Designing a minibinder against an acyl-ACP thioesterase

An arginine stands out on a short strand of our target, an acyl-ACP thioesterase from an Alphaproteobacteria bacterium. Its long, positively charged side chain can form salt bridges, donate hydrogen bonds and lie flat against an aromatic ring. Around it are loops with small hydrophobic side chains and exposed backbone. All structures here are models, and every effect on binding is an estimate that no experiment has checked.

Target sequence: METLIRPHAVKIFECDRKKRLRLRCLFNLFQDAADEHADALGVGYDFCLSRGIGWVGANYHLKINRLPRWRESFSLSTWASGKTAVSGIREFKAETPDGEVLFCASSQWALIDLVKGRPVSVAKNLTDYVLRAERAIDTAFPALPLPERVDAATEFPVRCDDIDINDHVNNAVYPLWALEGLPRGYADDRDVAEMEIAFKRPARIDDKIAVFTQIDGPTTLHRIAAPDKSTDFARVRIRWKAGG

Starting binder, 94 residues: MSLNEKIRAIKAKYNKKFAKLYAEEAPAAAVFDRLMARLSKLEEAAGGPVSENMPEVKEIAAGLAEFDKKEQKFIKRYFALQKRMENEIEEVQK

In silico complex, binder last:
Amino acid sequence: METLIRPHAVKIFECDRKKRLRLRCLFNLFQDAADEHADALGVGYDFCLSRGIGWVGANYHLKINRLPRWRESFSLSTWASGKTAVSGIREFKAETPDGEVLFCASSQWALIDLVKGRPVSVAKNLTDYVLRAERAIDTAFPALPLPERVDAATEFPVRCDDIDINDHVNNAVYPLWALEGLPRGYADDRDVAEMEIAFKRPARIDDKIAVFTQIDGPTTLHRIAAPDKSTDFARVRIRWKAGG
Amino acid sequence: MSLNEKIRAIKAKYNKKFAKLYAEEAPAAAVFDRLMARLSKLEEAAGGPVSENMPEVKEIAAGLAEFDKKEQKFIKRYFALQKRMENEIEEVQK
């Protein structure tokens, strides 16, 4: 199965206060679709666990034309577009029944030995899975800059509910944390047009989180780190557009 | 060249280096597999665990310890290579 396609109707608990799919749920949908498709390709969670290895997200690049509203139906497509010695590339595309593209993303993933915490070869471990070369976003996943100026900052602990089945903070949480670094009301009249994420070290239950944010017109840079900046957990760049 | 094209060229160069690094480890992985197969045969023949004092078991244990040393060196080389790639990418983005 080259492409997995899943229908979805936006549920009430998935909505933000604007009655649109919240970003955390958008990334959860990506993770769930990716897991199902990887399983269908024979390289899913159970296959990896049986070999003592696991997938770790390294990057996302997300483009949003618009977020679907409460009760709106759409199809989410996902496929693997590449593999190298060190990474797998996965694409996502969300479309209405009429063919309107709601949002799309490209993502980069690493494969690790779960016991030793060391990287393993993606190409050598995934010799038989099907690729579709089309890119949802033509990105090479550039390095994300650190803020050179801190225009806003906040601190908070990791919450118990942030921890997922991998015993680390779920990757879908980091976009939410980036938004916590903004001044109150910043997003009231703005929508996310693009979001780029680089995951660094996974945060754990005992970590304290600080978000350091630089605001440059329609662009915000977010450093998600320990408060003393000893450890980076993620870097996020957001391009904003006027809200609808 | 666009920035994406420059980054892809750097990643392609390092992909070859990473592939070579993994290929260099492959003989050690094969030795590891043979040592584990030998141990499994000893355990099957004994109908259970074997004494660590057996000369062949001691030889297997020494081989596994040597594999672990090679594994630690691989990890250091991997992350050094990754850091060099990241530095080159950052440089072309300046």

The arginine is target R118, and the binder meets the site with two helices. Each design is made from the best one so far, called the reference, and is compared with it. Edits always refer to the binder, and the starting sequence is our first reference.

We begin with R8G+I89V. In helix 1, R8 forms a salt bridge with target D138, hydrogen-bonds to the T139 backbone and rests against A140, though it also lies near the like charge of R135. I89, in helix 2, only grazes target A143. The pair is predicted to destabilize the complex severely, and the binder cannot be placed reliably. Glycine removes the arginine side chain and favors helix poorly, so R8G is the likelier cause, although neither edit is tested alone.

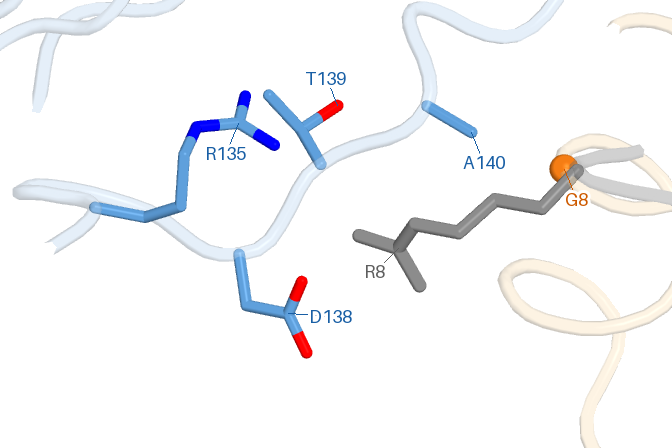
R8G near target R135, D138, T139 and A140, with the old side chain in gray, the new one in orange and target residues in blue. Here and below, any dashes link polar atoms that lie close in one sampled model; a bond that most other predictions lack is treated as absent in the text.

R8N+K11Q changes the same arginine along with K11, which hydrogen-bonds to the backbone of target A140. This design is predicted to destabilize the complex. Q11 preserves the backbone bond, and binder Y22 gains contact with target P119, but N8 merely brushes A140. Asparagine is short and neutral, and the lost salt bridge and T139 bond plausibly explain the cost.

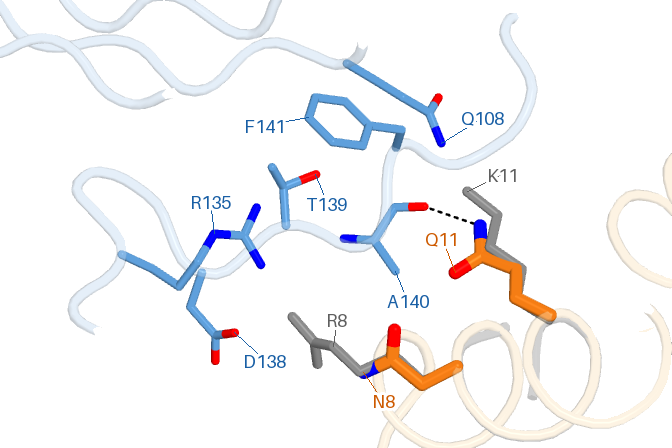
R8N and K11Q beside target D138, T139, A140 and F141.

Next comes Y22R+E71W. Y22, in helix 1, lies against target V120 and S121 and hydrogen-bonds to the backbone from P119 to S121. E71, in helix 2, touches target K116 and pairs with R118. A large destabilization is predicted, with no dependable binding arrangement. Either edit could be responsible: one brings positive charge to a largely nonpolar patch near R118, and the other replaces that arginine's charge partner with a bulky ring.

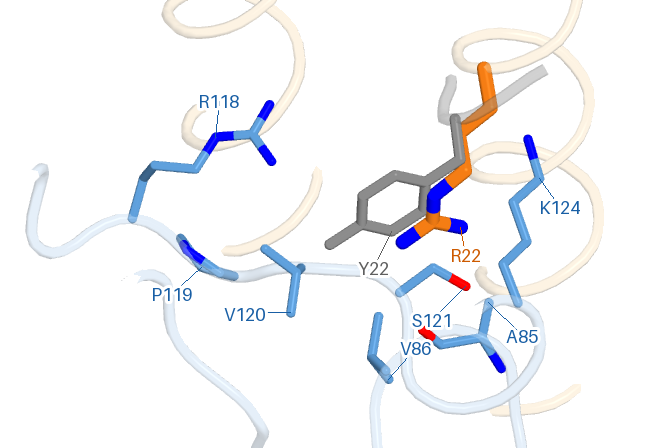
Y22R overlaid on the reference pose, with target R118, P119, V120 and S121.

In N15D+E71N, the glutamate beside target K116 and R118 changes together with N15, a helix 1 residue that touches target T84 and hydrogen-bonds to the A85 backbone. The edits are predicted to stabilize the complex greatly, and this design becomes the reference. D15 keeps the backbone bond, adds a hydrogen bond to T84 and fits against A85. N71 trades the salt bridge for hydrogen bonds to R118 and the K116 backbone. Elsewhere, binder Y22, E25 and F32 gain contact with target P119, R118 and V115, respectively. Short polar side chains may let the helices sit more snugly, but we cannot divide the credit between the edits.

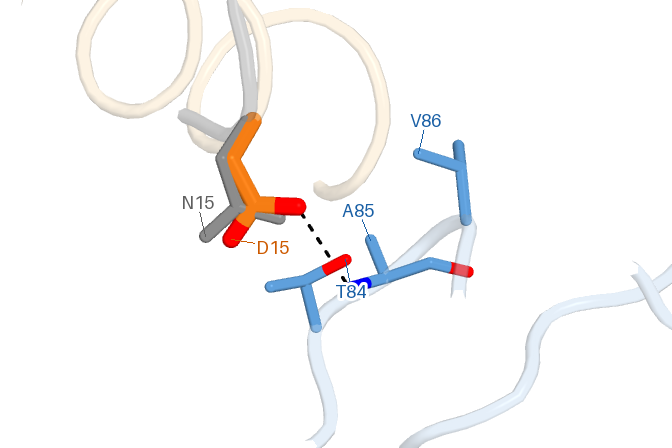
N15D with target T84, A85 and V86.

I7L+N71T alters both ends of the site. I7, in helix 1, nestles against target A140 and P142, while N71 bonds to target R118 and the K116 backbone. The complex is predicted to be much less stable. The binder adopts a different pose, in which L7 has no lasting contact and T71 lies against target T84. Both edits look conservative, yet each changes side-chain branching, which may be enough to spoil the original fit.

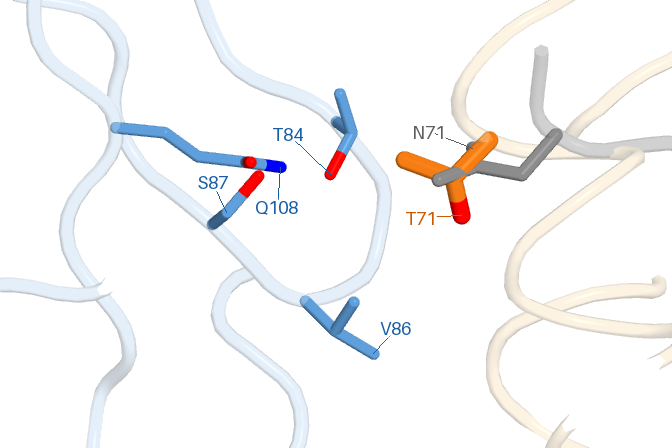
N71T with the old binder overlaid on the variant's pose, near target T84, V86, S87 and Q108.

Consider F32W+F67V. F32 in helix 1 touches target V115 and K116, and F67 in helix 2 also touches K116. These edits are predicted to destabilize the complex. W32 retains K116 but loses V115, V67 makes no steady contact, and the salt bridge from binder D33 to K116 disappears. The two phenylalanines probably hold the nonpolar stem of the lysine in a way that this larger and smaller pair cannot.

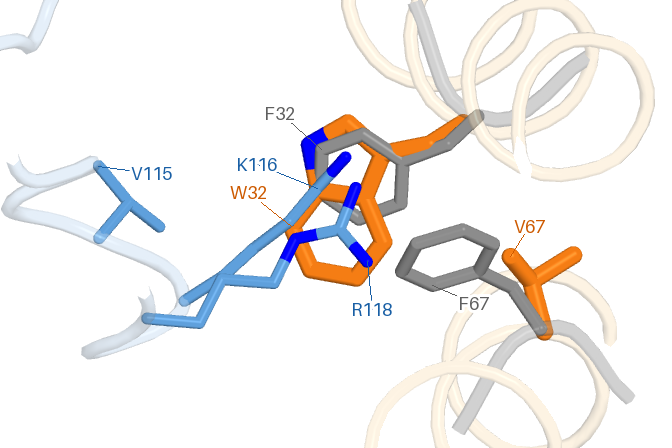
F32W and F67V around target V115, K116 and R118.

F18I+E25H stays within helix 1, where F18 covers target V86 and E25 both leans on R118 and forms a salt bridge with it. The model predicts strong destabilization and finds no trustworthy pose. Isoleucine has less reach than phenylalanine, and histidine lacks the negative charge of glutamate. Either loss could matter, and without a reliable structure we cannot tell which.

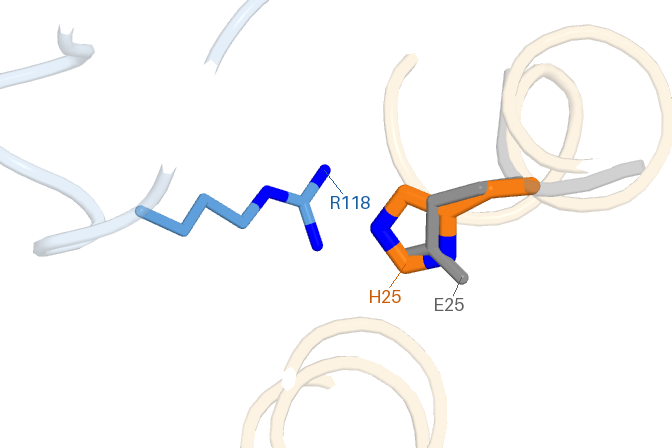
E25H overlaid on the reference pose, beside target R118.

D15M+A19V edits neighboring turns of helix 1. D15 hydrogen-bonds to target T84 and the A85 backbone, while A19 just reaches A85. Here the predicted destabilization is large, and the binder's position becomes uncertain. Methionine cannot reproduce the hydrogen bonds of aspartate, and valine adds bulk close to the loop, so lost bonding and crowding are both reasonable explanations.

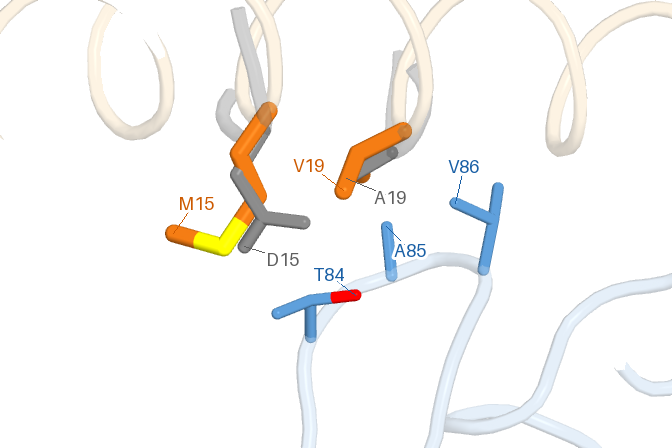
D15M and A19V facing target T84, A85 and V86.

Now take K11L+F74K. K11 bonds to the backbone of target A140, and the ring of F74, in helix 2, lies against R118. This combination is predicted to destabilize the complex heavily, leaving no well-defined pose. Leucine gives up a hydrogen bond, while lysine puts a positive charge next to the arginine. Repulsion is a natural suspect, though the pairing does not prove it.

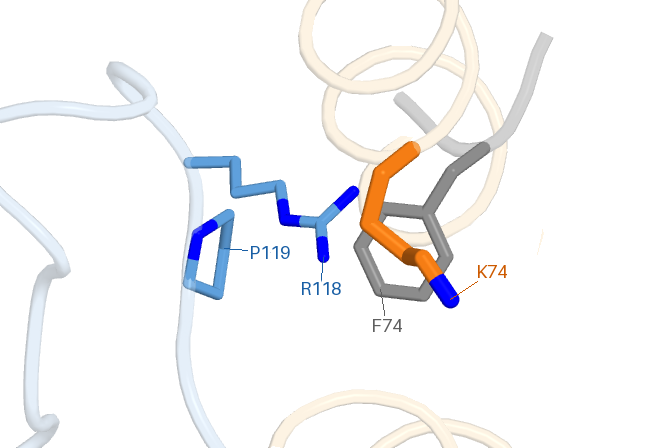
F74K overlaid on the reference pose, with target R118 and P119.

N4R+Y78F involves both helices. N4, early in helix 1, hydrogen-bonds to the backbone of target D138 and A140 and touches T139 and A140. Y78, in helix 2, sits against target V86 and P119. The prediction is a less stable complex. R4 bonds to the D138 backbone and adds a salt bridge there but loses T139 and A140, while binder K11 gains a bond to the F141 backbone. F78 keeps the tyrosine's contacts, so the poorer fit at position 4 seems the likelier cause. A new salt bridge need not bring a net gain.

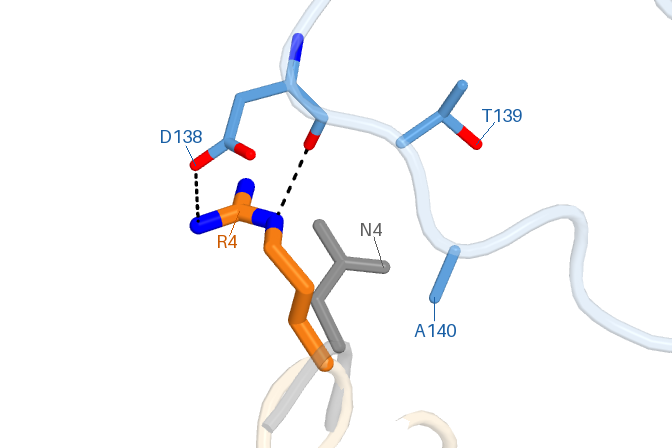
N4R beside target D138, T139 and A140.

With K11G+A26V, we change the lysine bonded to the backbone of target A140 and a helix 1 alanine with no steady target contact. Predicted stability is essentially unchanged, and the reference stays. G11 loses the bond, and V26 only skims target K124. The lysine's bond therefore appears dispensable, which points further toward F74K as the trouble in the previous design that replaced K11.

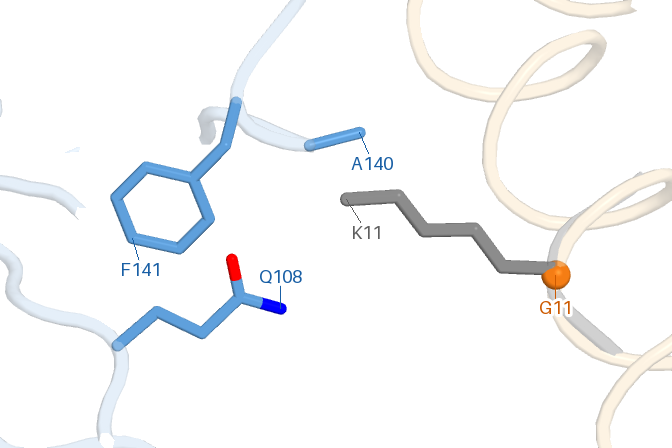
K11G near target Q108, A140 and F141.

Y22F+Y78F removes the hydroxyl from two tyrosines. Y22 bonds to the backbone of target P119 and V120 and touches P119 through S121, while Y78 contacts V86 and P119. The pair is predicted to stabilize the complex and becomes the new reference. F22 gives up the hydrogen bonds but extends its contacts to target A85 and V86, and F78 keeps the same partners. Plain rings probably suit this nonpolar patch, where burying a hydroxyl carries a cost. The visible change is at position 22, but neither edit is isolated.

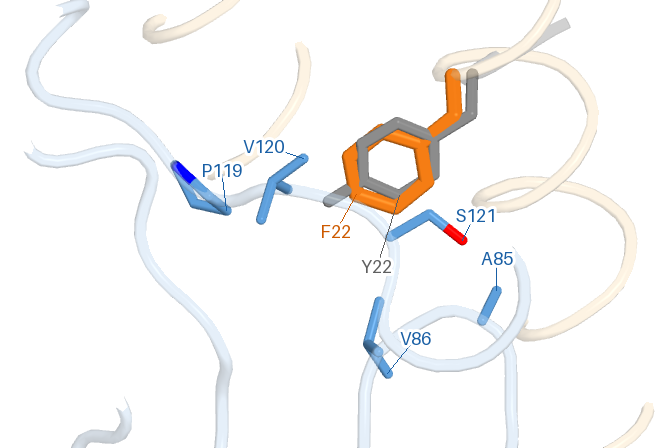
Y22F among target A85, V86, P119, V120 and S121.

In F22A+F74Y, the residues replaced are F22, which spans target A85, V86 and P119 through S121, and F74, which rests on R118. The design is predicted to destabilize the complex. A22 makes no persistent contact, whereas Y74 stays against R118 and adds a hydrogen bond to the P119 backbone. That bond apparently cannot make up for uncovering the patch beneath the ring at position 22.

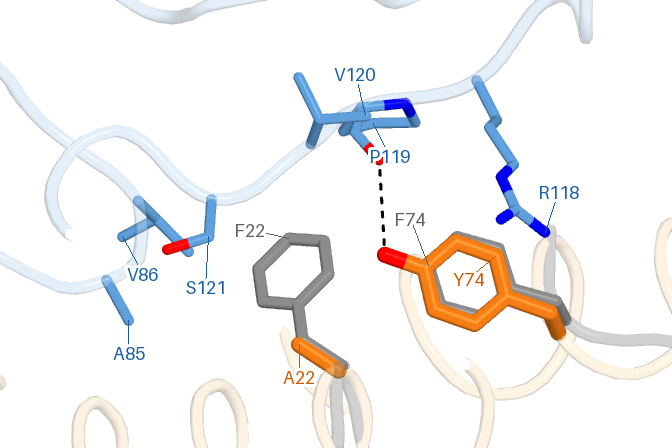
F22A and F74Y with target A85, V86, R118, P119, V120 and S121.

N4I+F18W replaces the asparagine bonded to the backbone of target D138 and A140, and the phenylalanine over V86. The complex is predicted to be about as stable as before, so neither edit is kept. I4 makes only glancing contact with D138 and A140, and W18 still covers V86. Binder D15 gains bonds to target T84 and the V86 backbone, and K11 to the F141 backbone, while R8 and E25 lose packing against A140 and R118. Gains and losses may simply cancel.

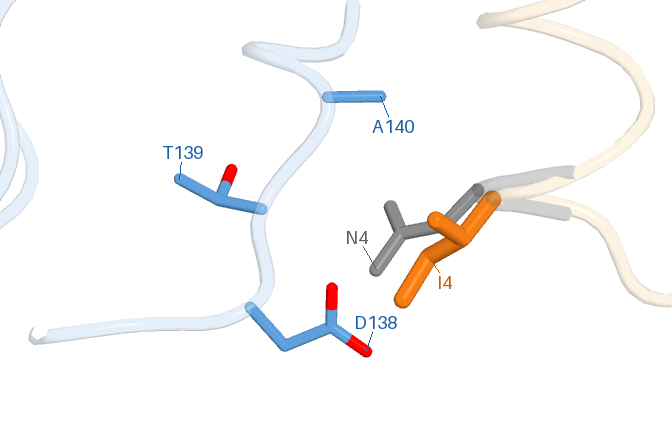
N4I next to target D138, T139 and A140.

E25Q+F74D changes two partners of target R118: E25 supplies a salt bridge and packing, and F74 supplies a ring. No appreciable change in stability is predicted, and the reference stands. Q25 still touches R118, D74 takes over the salt bridge, and binder D15 gains a bond to target T84. The negative charge has in effect moved between helices, suggesting that the arginine accepts a partner from either side.

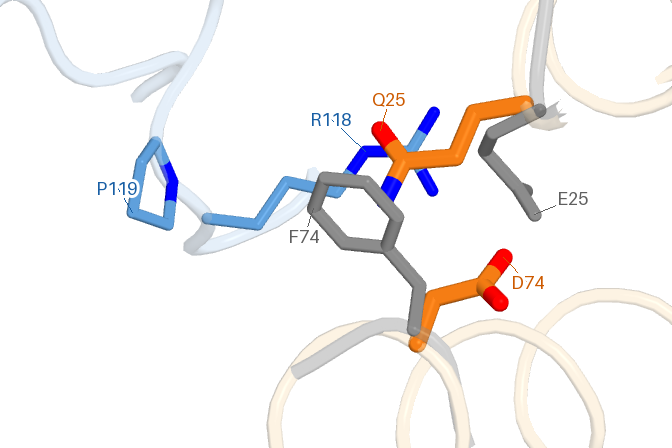
E25Q and F74D around target R118 and P119.

D15N+N71E restores two starting residues. In the reference, D15 touches target T84 and A85 and bonds to the A85 backbone, while N71 bonds to R118 and the K116 backbone. The reversal is predicted to destabilize the complex greatly. N15 retains only the backbone bond, E71 makes only a salt bridge with R118, and binder F32 loses target V115. This supports the value of D15 and N71 as a pair, again without separating them.

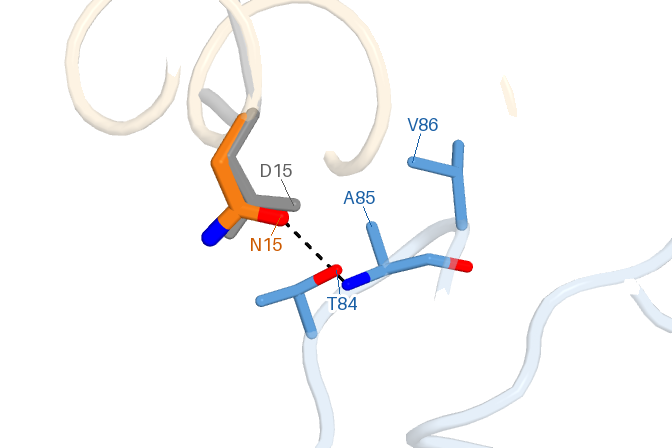
D15N with target T84, A85 and V86.

N71D+F78Y lies wholly in helix 2, where N71 bonds to target R118 and the K116 backbone, and F78 contacts V86 and P119. Predicted stability falls. D71 lies against R118 and forms a salt bridge but loses the backbone bond, while Y78 keeps the ring's contacts. Unlike asparagine, aspartate cannot donate a hydrogen bond to a backbone carbonyl, which may explain the loss, though the restored hydroxyl could contribute.

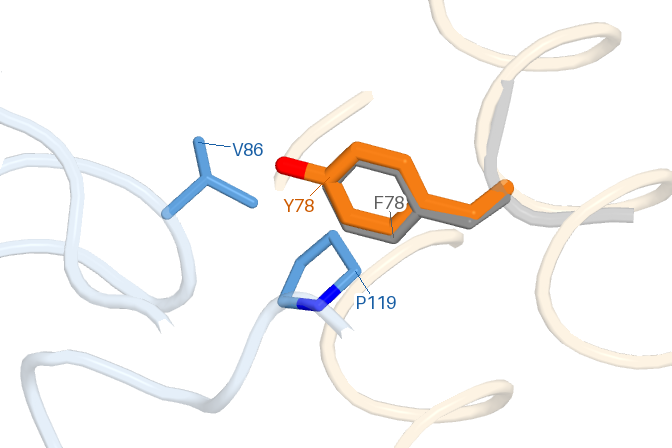
F78Y against target V86 and P119.

I7F+N71D combines the same edit beside target K116 and R118 with a change to I7, which fits against target A140 and P142. The complex is predicted to be far less stable. D71 again trades the backbone bond for a salt bridge. F7 still touches A140 and P142, but binder N4 loses its contacts with T139 and A140, including the A140 backbone bond. The larger ring may push the start of helix 1 away from the loop, adding to any cost of D71.

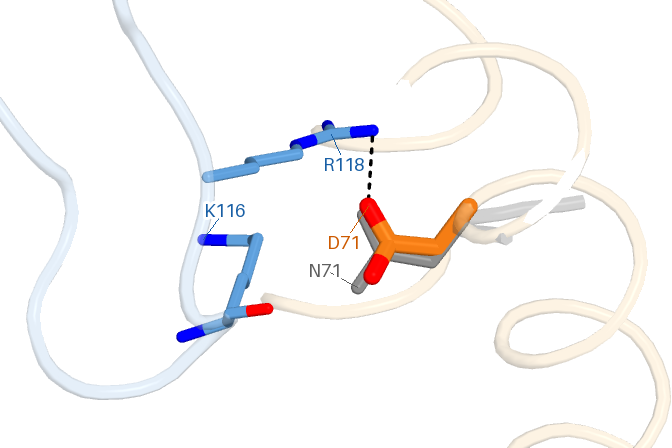
N71D beside target K116 and R118.

The best design overall carries N15D+Y22F+E71N+Y78F. It is predicted to form a much more stable complex than the starting binder, and its interface is modeled with confidence.

Final binder: MSLNEKIRAIKAKYDKKFAKLFAEEAPAAAVFDRLMARLSKLEEAAGGPVSENMPEVKEIAAGLAEFDKKNQKFIKRFFALQKRMENEIEEVQK

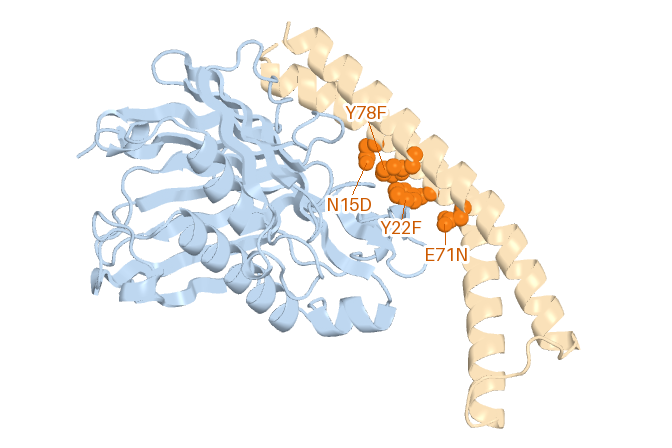
The whole final complex, with the target in pale blue, the binder in pale orange and the side chains that differ from the start as orange spheres.

What does this target want? Since the edits come in pairs, preferences at single positions remain inferences. Around target R118, the predictions favor a negative partner, supplied by binder E25 or, in one design, D74, and disfavor a lysine at 74. At binder position 71 they favor asparagine, which reaches both R118 and the K116 backbone, over an acid or threonine. Phenylalanines at 32 and 67 suit the surface around target V115 and K116.

Over target V86 and P119, the predictions favor aromatic rings at binder positions 18, 22 and 78, with phenylalanine at the latter two. Designs with isoleucine at 18, or alanine or arginine at 22, fare worse. Position 15 is best served by a short aspartate facing target T84 and A85.

Along the target loop from D138 to P142, the predictions favor arginine at binder position 8 and isoleucine at 7. Positions 4 and 11 appear more tolerant, although the design with arginine at 4 fares worse. Across the site, the modeled results argue against adding bulk at close contacts, or trading a snug fit and backbone hydrogen bonds for another salt bridge.